The target is a Roadblock/LAMTOR2 domain-containing protein.

Target sequence: MSSKTEMLNELLLDLSRASQGNVEASAVISKSQGLTICSHYPEGTDENLVPDEDVIAGRSTQIQEATRKVFKQLKRGPLVRMLIEGETGYVIICDAGADAILAVLTTKRANIGYMFFMMTRIAKRIEKVLS

Starting minibinder: MREVELSEEERRRLLSILLSDPSIKAEIFFDNRGRPNVAFQPPDGDDDDIDNVLAVISTDQDGNTVYFVSEEVLEEVREAQ

Modelled complex:
């Protein structure tokens, strides 16, 4: 019998495998608590390039909340997804149901279309696990 | 699924498999620059399941066509002719 945490870990592992080395970290985060529900760091991840899970959780929650307010004020509708380009990679953030966030840190070489596809499906599965 | 390198013949076989069965669903989606992608899904199963996908024909950041293919479909593409 798999716990919810084990099911979420499997989903993050699947996302990492599908990316073929372009996911550097991923996390499922509680919006209300700003805390990590689970996270995944692929084997061989450079700790100097990828933050701890509590940093990912806190900063992802903060930026998504701020961006949602901006979208409301600019009348752009509900926030669907954030793609944030950094010098060394991307941060991609989307909702996974009412209280969860899926956050993924990728290399600069990630296939963005495929990442959007995978994350949309994984986020819906996360919502089902947590519902 | 995984990204695979396909010969010209393998690409033709992949398209034959995906396009000859009208029950296979196709979903078009785009990346941040509007580059097209097509996901091919079986008629049955959970549409939200990442494993419920036969193939994705994608456009990478350089504009190249790349192929993500499920293991089951890949085996069929590579069977002897």
């Amino acid at each position: 019998m798999s716990s919810k945490t084990e099911m979420l870990n499997e989903l993050l592992l699947d996302l990492s495998r599908a990316s073929q080395g372009n996911v550097e970290a991923s996390a499922v985060i509680s919006k209300s608590q700003g805390l990590t529900i689970c996270s995944h760091y692929p084997e061989g991840t450079d700790e100097n390039l990828v933050p701890d899970e509590d940093v990912i959780a806190g900063r992802s929650t903060q930026i998504q909340e701020a961006t949602r307010k901006v979208f409301k004020q600019l009348k752009r509708g509900p926030l669907v997804r954030m793609l944030i380009e950094g010098e060394t990679g991307y941060v991609i953030i989307c909702d996974a149901g009412a209280d969860a966030i899926l956050a993924v840190l990728t290399t600069k070489r990630a296939n963005i279309g495929y990442m959007f596809f995978m994350m949309t499906r994984i986020a819906k599965r996360i919502e089902k696990v947590l519902s | 699924m995984r990204e695979v390198e396909l010969s010209e013949e393998e690409r033709r076989r992949l398209l034959s498999i995906l396009l000859s069965d009208p029950s296979i669903k196709a979903e078009i989606f785009f990346d941040n620059r509007g580059r097209p992608n097509v996901a091919f899904q079986p008629p049955d199963g959970d549409d939200d399941d990442i494993d419920n996908v036969l193939a994705v024909i994608s456009t990478d950041q350089d504009g190249n066509t790349v192929y993500f293919v499920s293991e089951e479909v890949l085996e069929e593409v590579r069977e002897a002719q």

All structures and binding changes here are computed predictions, not laboratory measurements.

## Mutant 1

Problem: Can you tell me whether N37S, Q41M and D47K improve the binder's affinity?

Solution: No, predicted affinity is steady, so the starting design stays. Met41 gives up a hydrogen bond to target Arg121, and Ser37 loses only faint contacts. Position 47 keeps its backbone hydrogen bond to Arg121, which may be why reversing its charge is tolerated.

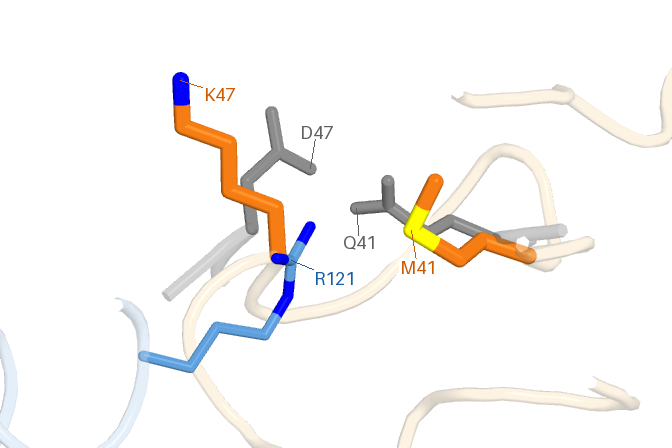
D47K and Q41M beside target Arg121, with old side chains gray, new ones orange and target residues blue. Throughout, dashed lines are the polar contacts of just the one model drawn; the discussion ignores those that don't recur across predictions.

## Mutant 2

Problem: Do N37Q and Q61R do anything to binding at all?

Solution: Yes, they weaken predicted binding. Gln37 settles against target Gly113, but Arg61 loses Gln61's hydrogen bonds to target Tyr90 and the Ala110 backbone, perhaps outweighing that gain.

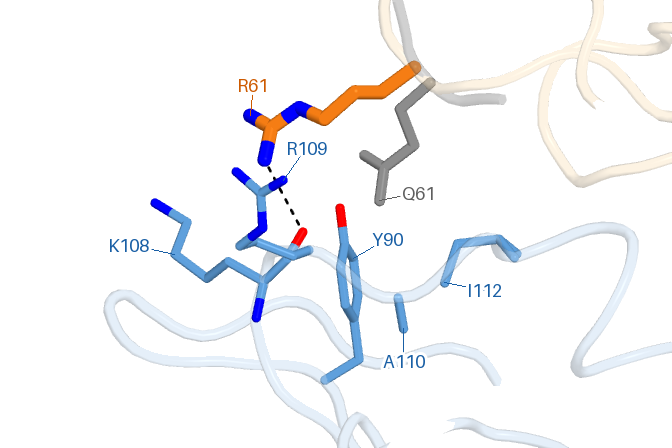
Q61R near target Tyr90, Lys108 and Ala110.

## Mutant 3

Problem: Does the mutant with D46W and S58Q lose or gain affinity?

Solution: It is predicted to lose a great deal. Asp46 normally forms salt bridges with target Arg125 and Lys128, which tryptophan cannot, while Ser58 hydrogen-bonds to target Asn111. The mutant cannot be placed reliably, so its contacts are unknown.

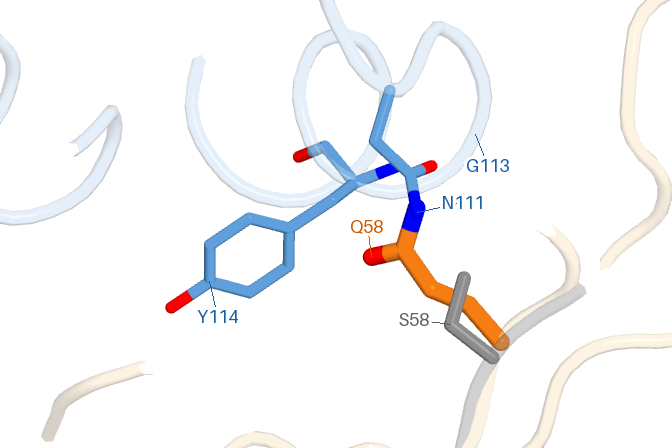
S58Q, overlaid on the earlier design's pose, near target Asn111, Gly113 and Tyr114.

## Mutant 4

Problem: Would E3Y, D31S and F68L disrupt binding?

Solution: Yes, predicted binding is severely disrupted. The original residues contact target Gln20, Ile112, Asn111 and Tyr114, but the new complex is too uncertain to show what fails.

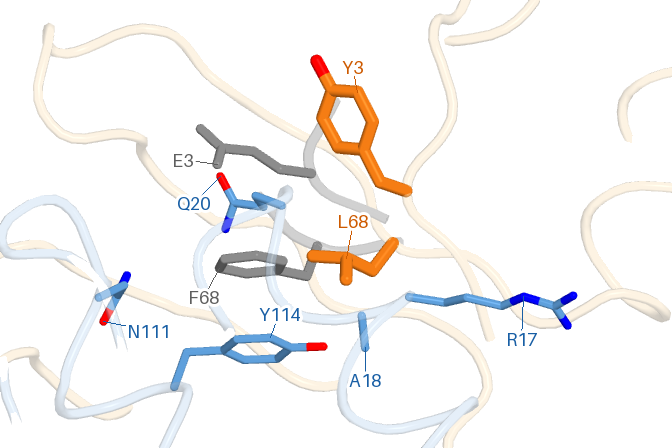
F68L and E3Y near target Gln20, Asn111 and Tyr114.

## Mutant 5

Problem: What is your best estimate: do N32H, D51H and T59L strengthen, weaken or preserve binding?

Solution: They strengthen it, by this prediction, and all three are carried forward. His51 replaces a likely repulsion between Asp51 and target Asp14 with a hydrogen bond and packing. Leu59 gains a backbone hydrogen bond to target Asn111, and His32 keeps Asn32's place against target Leu83, Ile112 and Phe116. Charge relief is a plausible cause, though no mutant isolates it.

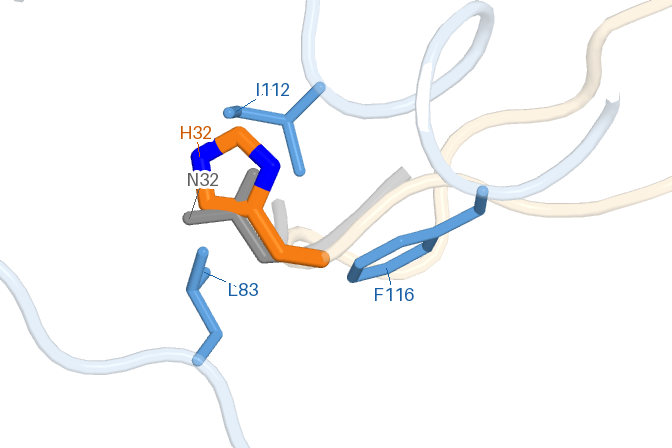
N32H beside target Leu83, Ile112 and Phe116.

## Mutant 6

Problem: Can anyone tell me whether Q41L and T65P improve affinity?

Solution: Yes, predicted affinity improves, and both join the best design so far. The contacts do not explain why: Leu41 loses the hydrogen bond to target Arg121, and position 65 has no lasting contact before or after.

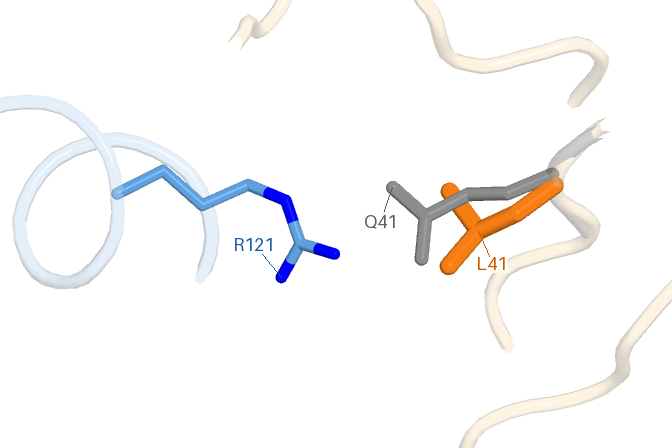
Q41L beside target Arg121.

## Mutant 7

Problem: Do F30Y and A39G make any difference to binding?

Solution: Yes, they strengthen modelled binding, and both are kept. Position 30 still only grazes target Phe116, while Gly39 gives up most of alanine's contact with target Phe117. Extra room for that ring might help, but no new contact explains the gain.

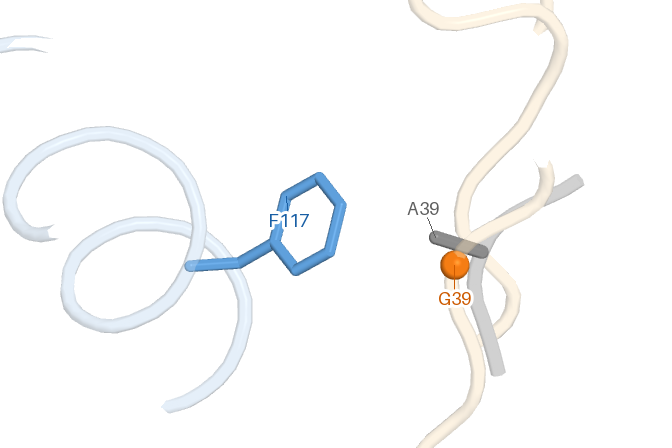
A39G beside target Phe117.

## Mutant 8

Problem: Do R2N and F68E lose or gain affinity relative to the best design so far?

Solution: Predicted affinity falls sharply. Glu68 hydrogen-bonds to target Gln20 and Asn111 but abandons Phe68's packing against target Tyr114, and Asn2 loosens the contact with Gln20. Polar bonds seem a poor substitute for this packing.

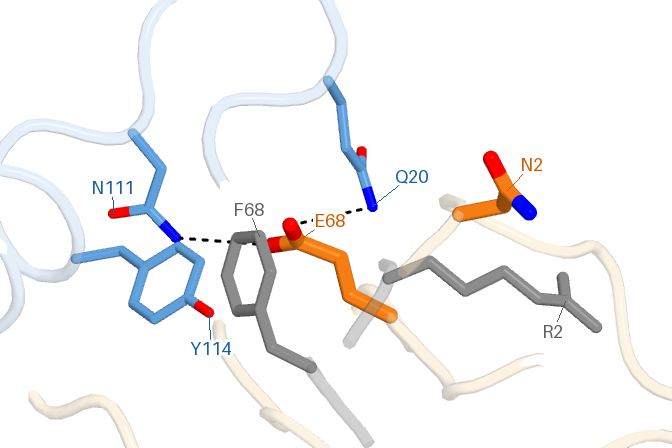
F68E and R2N near target Gln20, Asn111 and Tyr114.

## Mutant 9

Problem: Would D48E and H51Y disrupt binding?

Solution: Yes, predicted binding suffers. Tyr51 keeps the hydrogen bond to target Asp14, and Glu48 the salt bridge to target Lys128. Binder Asp46, however, loses its salt bridges, although Asp47 gains one. The longer glutamate may unsettle this acidic loop.

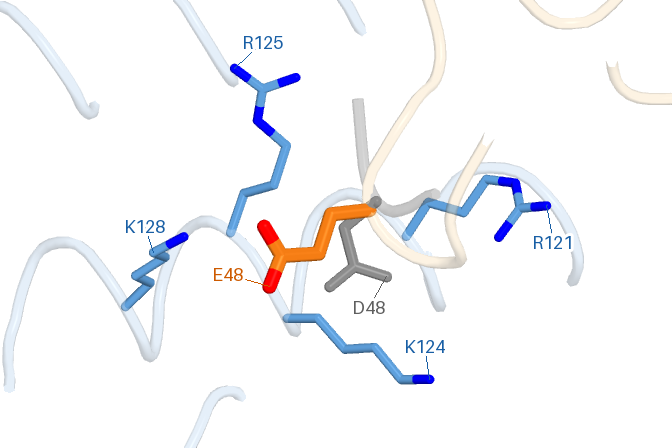
D48E near target Lys124, Arg125 and Lys128.

## Mutant 10

Problem: Would you expect R2P and V56W to strengthen, weaken or preserve binding?

Solution: They weaken it greatly, by this prediction. Trp56 lies against target Tyr114 and Phe117 as valine does, but binder Glu27 loses its salt bridge to target Arg121, perhaps through crowding. Pro2 scarcely reaches target Gln20, and binder Glu3 loses its backbone hydrogen bond there.

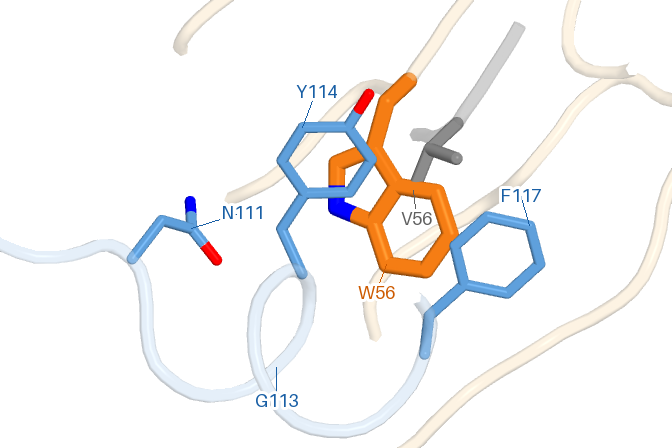
V56W beside target Tyr114 and Phe117.

## Mutant 11

Problem: Could you tell me whether E27Y and H32W improve affinity?

Solution: No, predicted affinity drops steeply. Neutral Tyr27 cannot keep the salt bridge to target Arg121, and the bulkier Trp32 retains target Leu83 and Ile112 but loses Phe116. Either loss could be responsible.

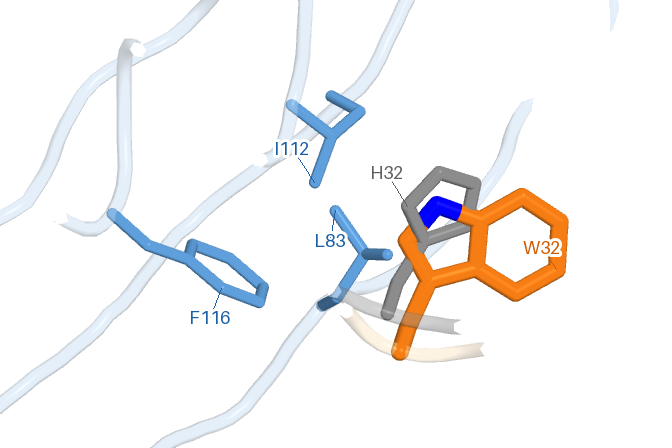
H32W beside target Leu83, Ile112 and Phe116.

## Mutant 12

Problem: Do F29Q, N37Q and G39I affect binding at all?

Solution: Yes, computed binding is far weaker. Gln29 surrenders the ring's packing against target Gly113 and Phe117. Gln37 hydrogen-bonds to the Gly113 backbone and Ile39 meets Phe117, but these apparently cannot replace a flat aromatic surface.

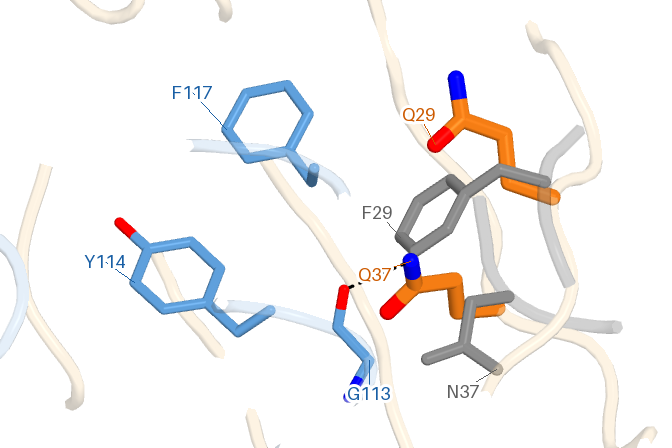
F29Q and N37Q near target Gly113, Tyr114 and Phe117.

## Mutant 13

Problem: Is affinity lost or gained with R2W, N37S and F68V?

Solution: Much is lost, the prediction says. The smaller Val68 keeps target Tyr114 but no longer reaches Asn111, and Ser37 loses a faint contact. Trp2 only brushes target Gln20, while binder Met1 and Glu3 also lose contacts, so a loosened N-terminus may share the blame.

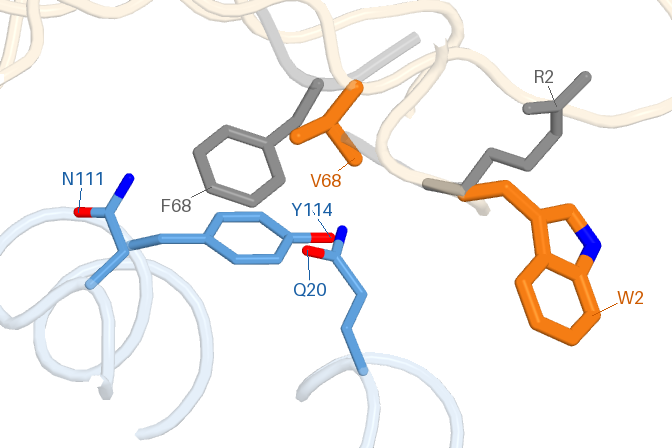
F68V and R2W near target Gln20, Asn111 and Tyr114.

## Mutant 14

Problem: Would D31T and F68Y disturb binding?

Solution: Yes, modelled binding weakens. Tyr68 keeps phenylalanine's contacts, and Thr31 gains packing against target Ile112 and Phe116. Yet binder His32 loses target Leu83 and Phe116, suggesting that the neighbors compete for one patch.

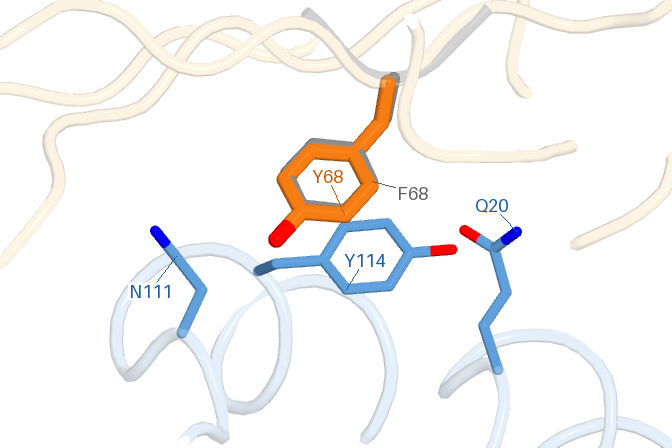
F68Y near target Gln20, Asn111 and Tyr114.

## Mutant 15

Problem: By your estimate, do E27D and Y30R strengthen, weaken or preserve binding?

Solution: They preserve it, by this prediction, and neither is kept. The shorter Asp27 still forms the salt bridge to target Arg121, so charge may matter more than length here. Position 30 stays at the fringe of target Phe116.

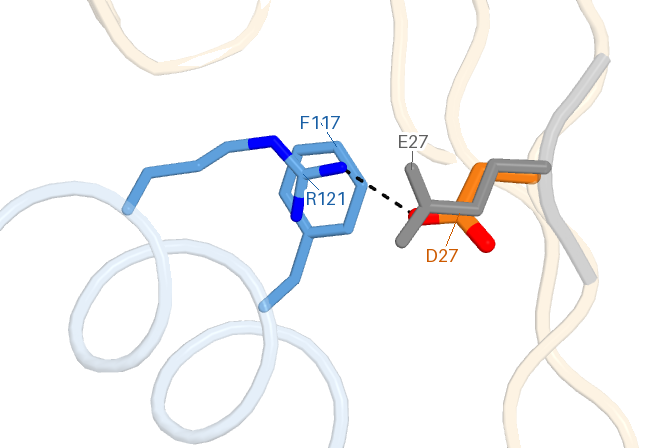
E27D beside target Phe117 and Arg121.

## Mutant 16

Problem: Who can tell me whether R2T and D48E improve affinity?

Solution: They do not; predicted affinity drops. Thr2 maintains contact with target Gln20, but Glu48 and binder Asp46 both lose their salt bridges to target Lys128. Again, lengthening residue 48 seems to disturb the loop.

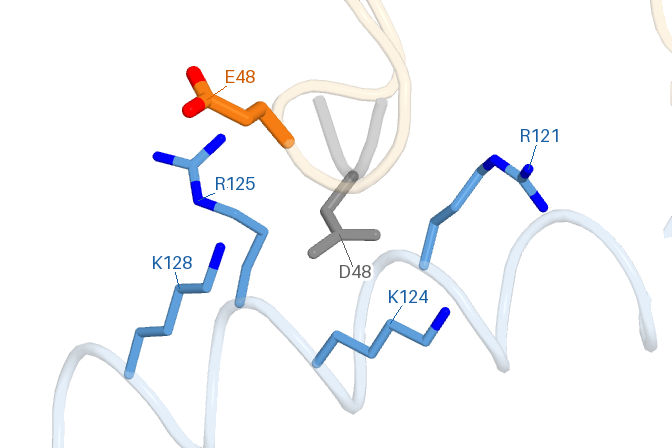
D48E near target Lys124, Arg125 and Lys128.

## Mutant 17

Problem: Do N37S and V56Y do anything to binding?

Solution: Yes, they greatly weaken predicted binding. Tyr56 keeps valine's contacts and adds a hydrogen bond to the backbone of target Gly113, but binder Phe29 loses its packing there. Since N37S removes only a faint contact and is tolerated in mutant 1, crowding by Tyr56 is the likelier cause.

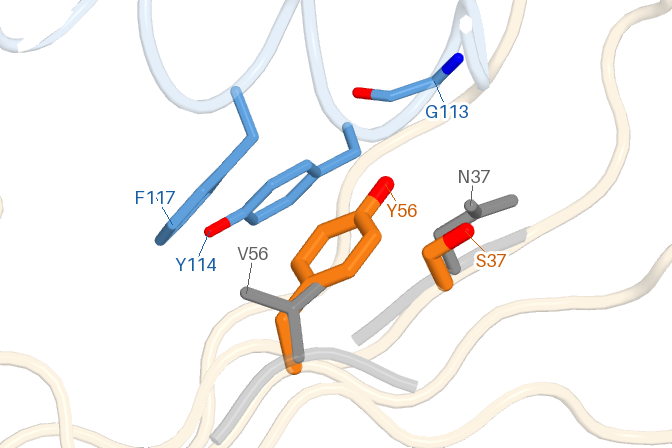
V56Y and N37S near target Gly113, Tyr114 and Phe117.

## Mutant 18

Problem: Does the mutant with E3Q, I28P and S58A lose or gain affinity?

Solution: Neither is predicted, so the best design so far stays. Gln3 keeps the backbone hydrogen bond to target Gln20, and position 28 still makes no stable contact. Ala58 loses the hydrogen bond to target Asn111, which therefore appears dispensable.

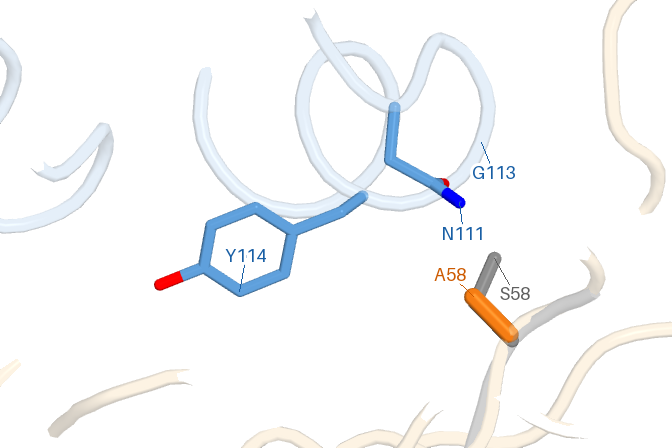
S58A near target Asn111, Gly113 and Tyr114.

## What the target wants

The overall best is mutant 7, carrying F30Y, N32H, A39G, Q41L, D51H, T59L and T65P. It is predicted to bind far better than the start.

Final sequence: MREVELSEEERRRLLSILLSDPSIKAEIFYDHRGRPNVGFLPPDGDDDDIHNVLAVISLDQDGNPVYFVSEEVLEEVREAQ

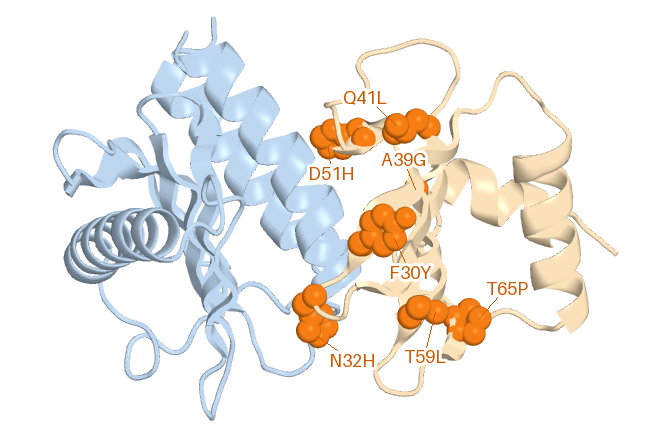
The final complex, with the target pale blue, the binder pale orange and side chains that differ from the start as orange spheres.

Because mutations always come in groups here, preferences at single positions are inferences. Along the target helix bearing Gly113, Tyr114 and Phe117, the predictions favor a closely fitted hydrophobic surface: phenylalanine at binder positions 29 and 68, a compact valine at 56 and a tiny residue at 39. Nearby, binder His32 covers target Leu83, Ile112 and Phe116, and binder Ile50 covers target Met118 and Ile122.

They also favor acids facing target Arg121, Arg125 and Lys128: glutamate or aspartate at binder position 27, and aspartates at 46, 48 and 49. Opposite target Asp14, they prefer a hydrogen-bonding histidine at 51 to another acid, and they favor keeping the binder's N-terminus against target Gln20.

They disfavor large rings at binder position 56, replacing Phe29 or Phe68, removing the charge at 27 or 46, and lengthening Asp48. Above all, they warn against adding a contact at the cost of a neighbor's fit.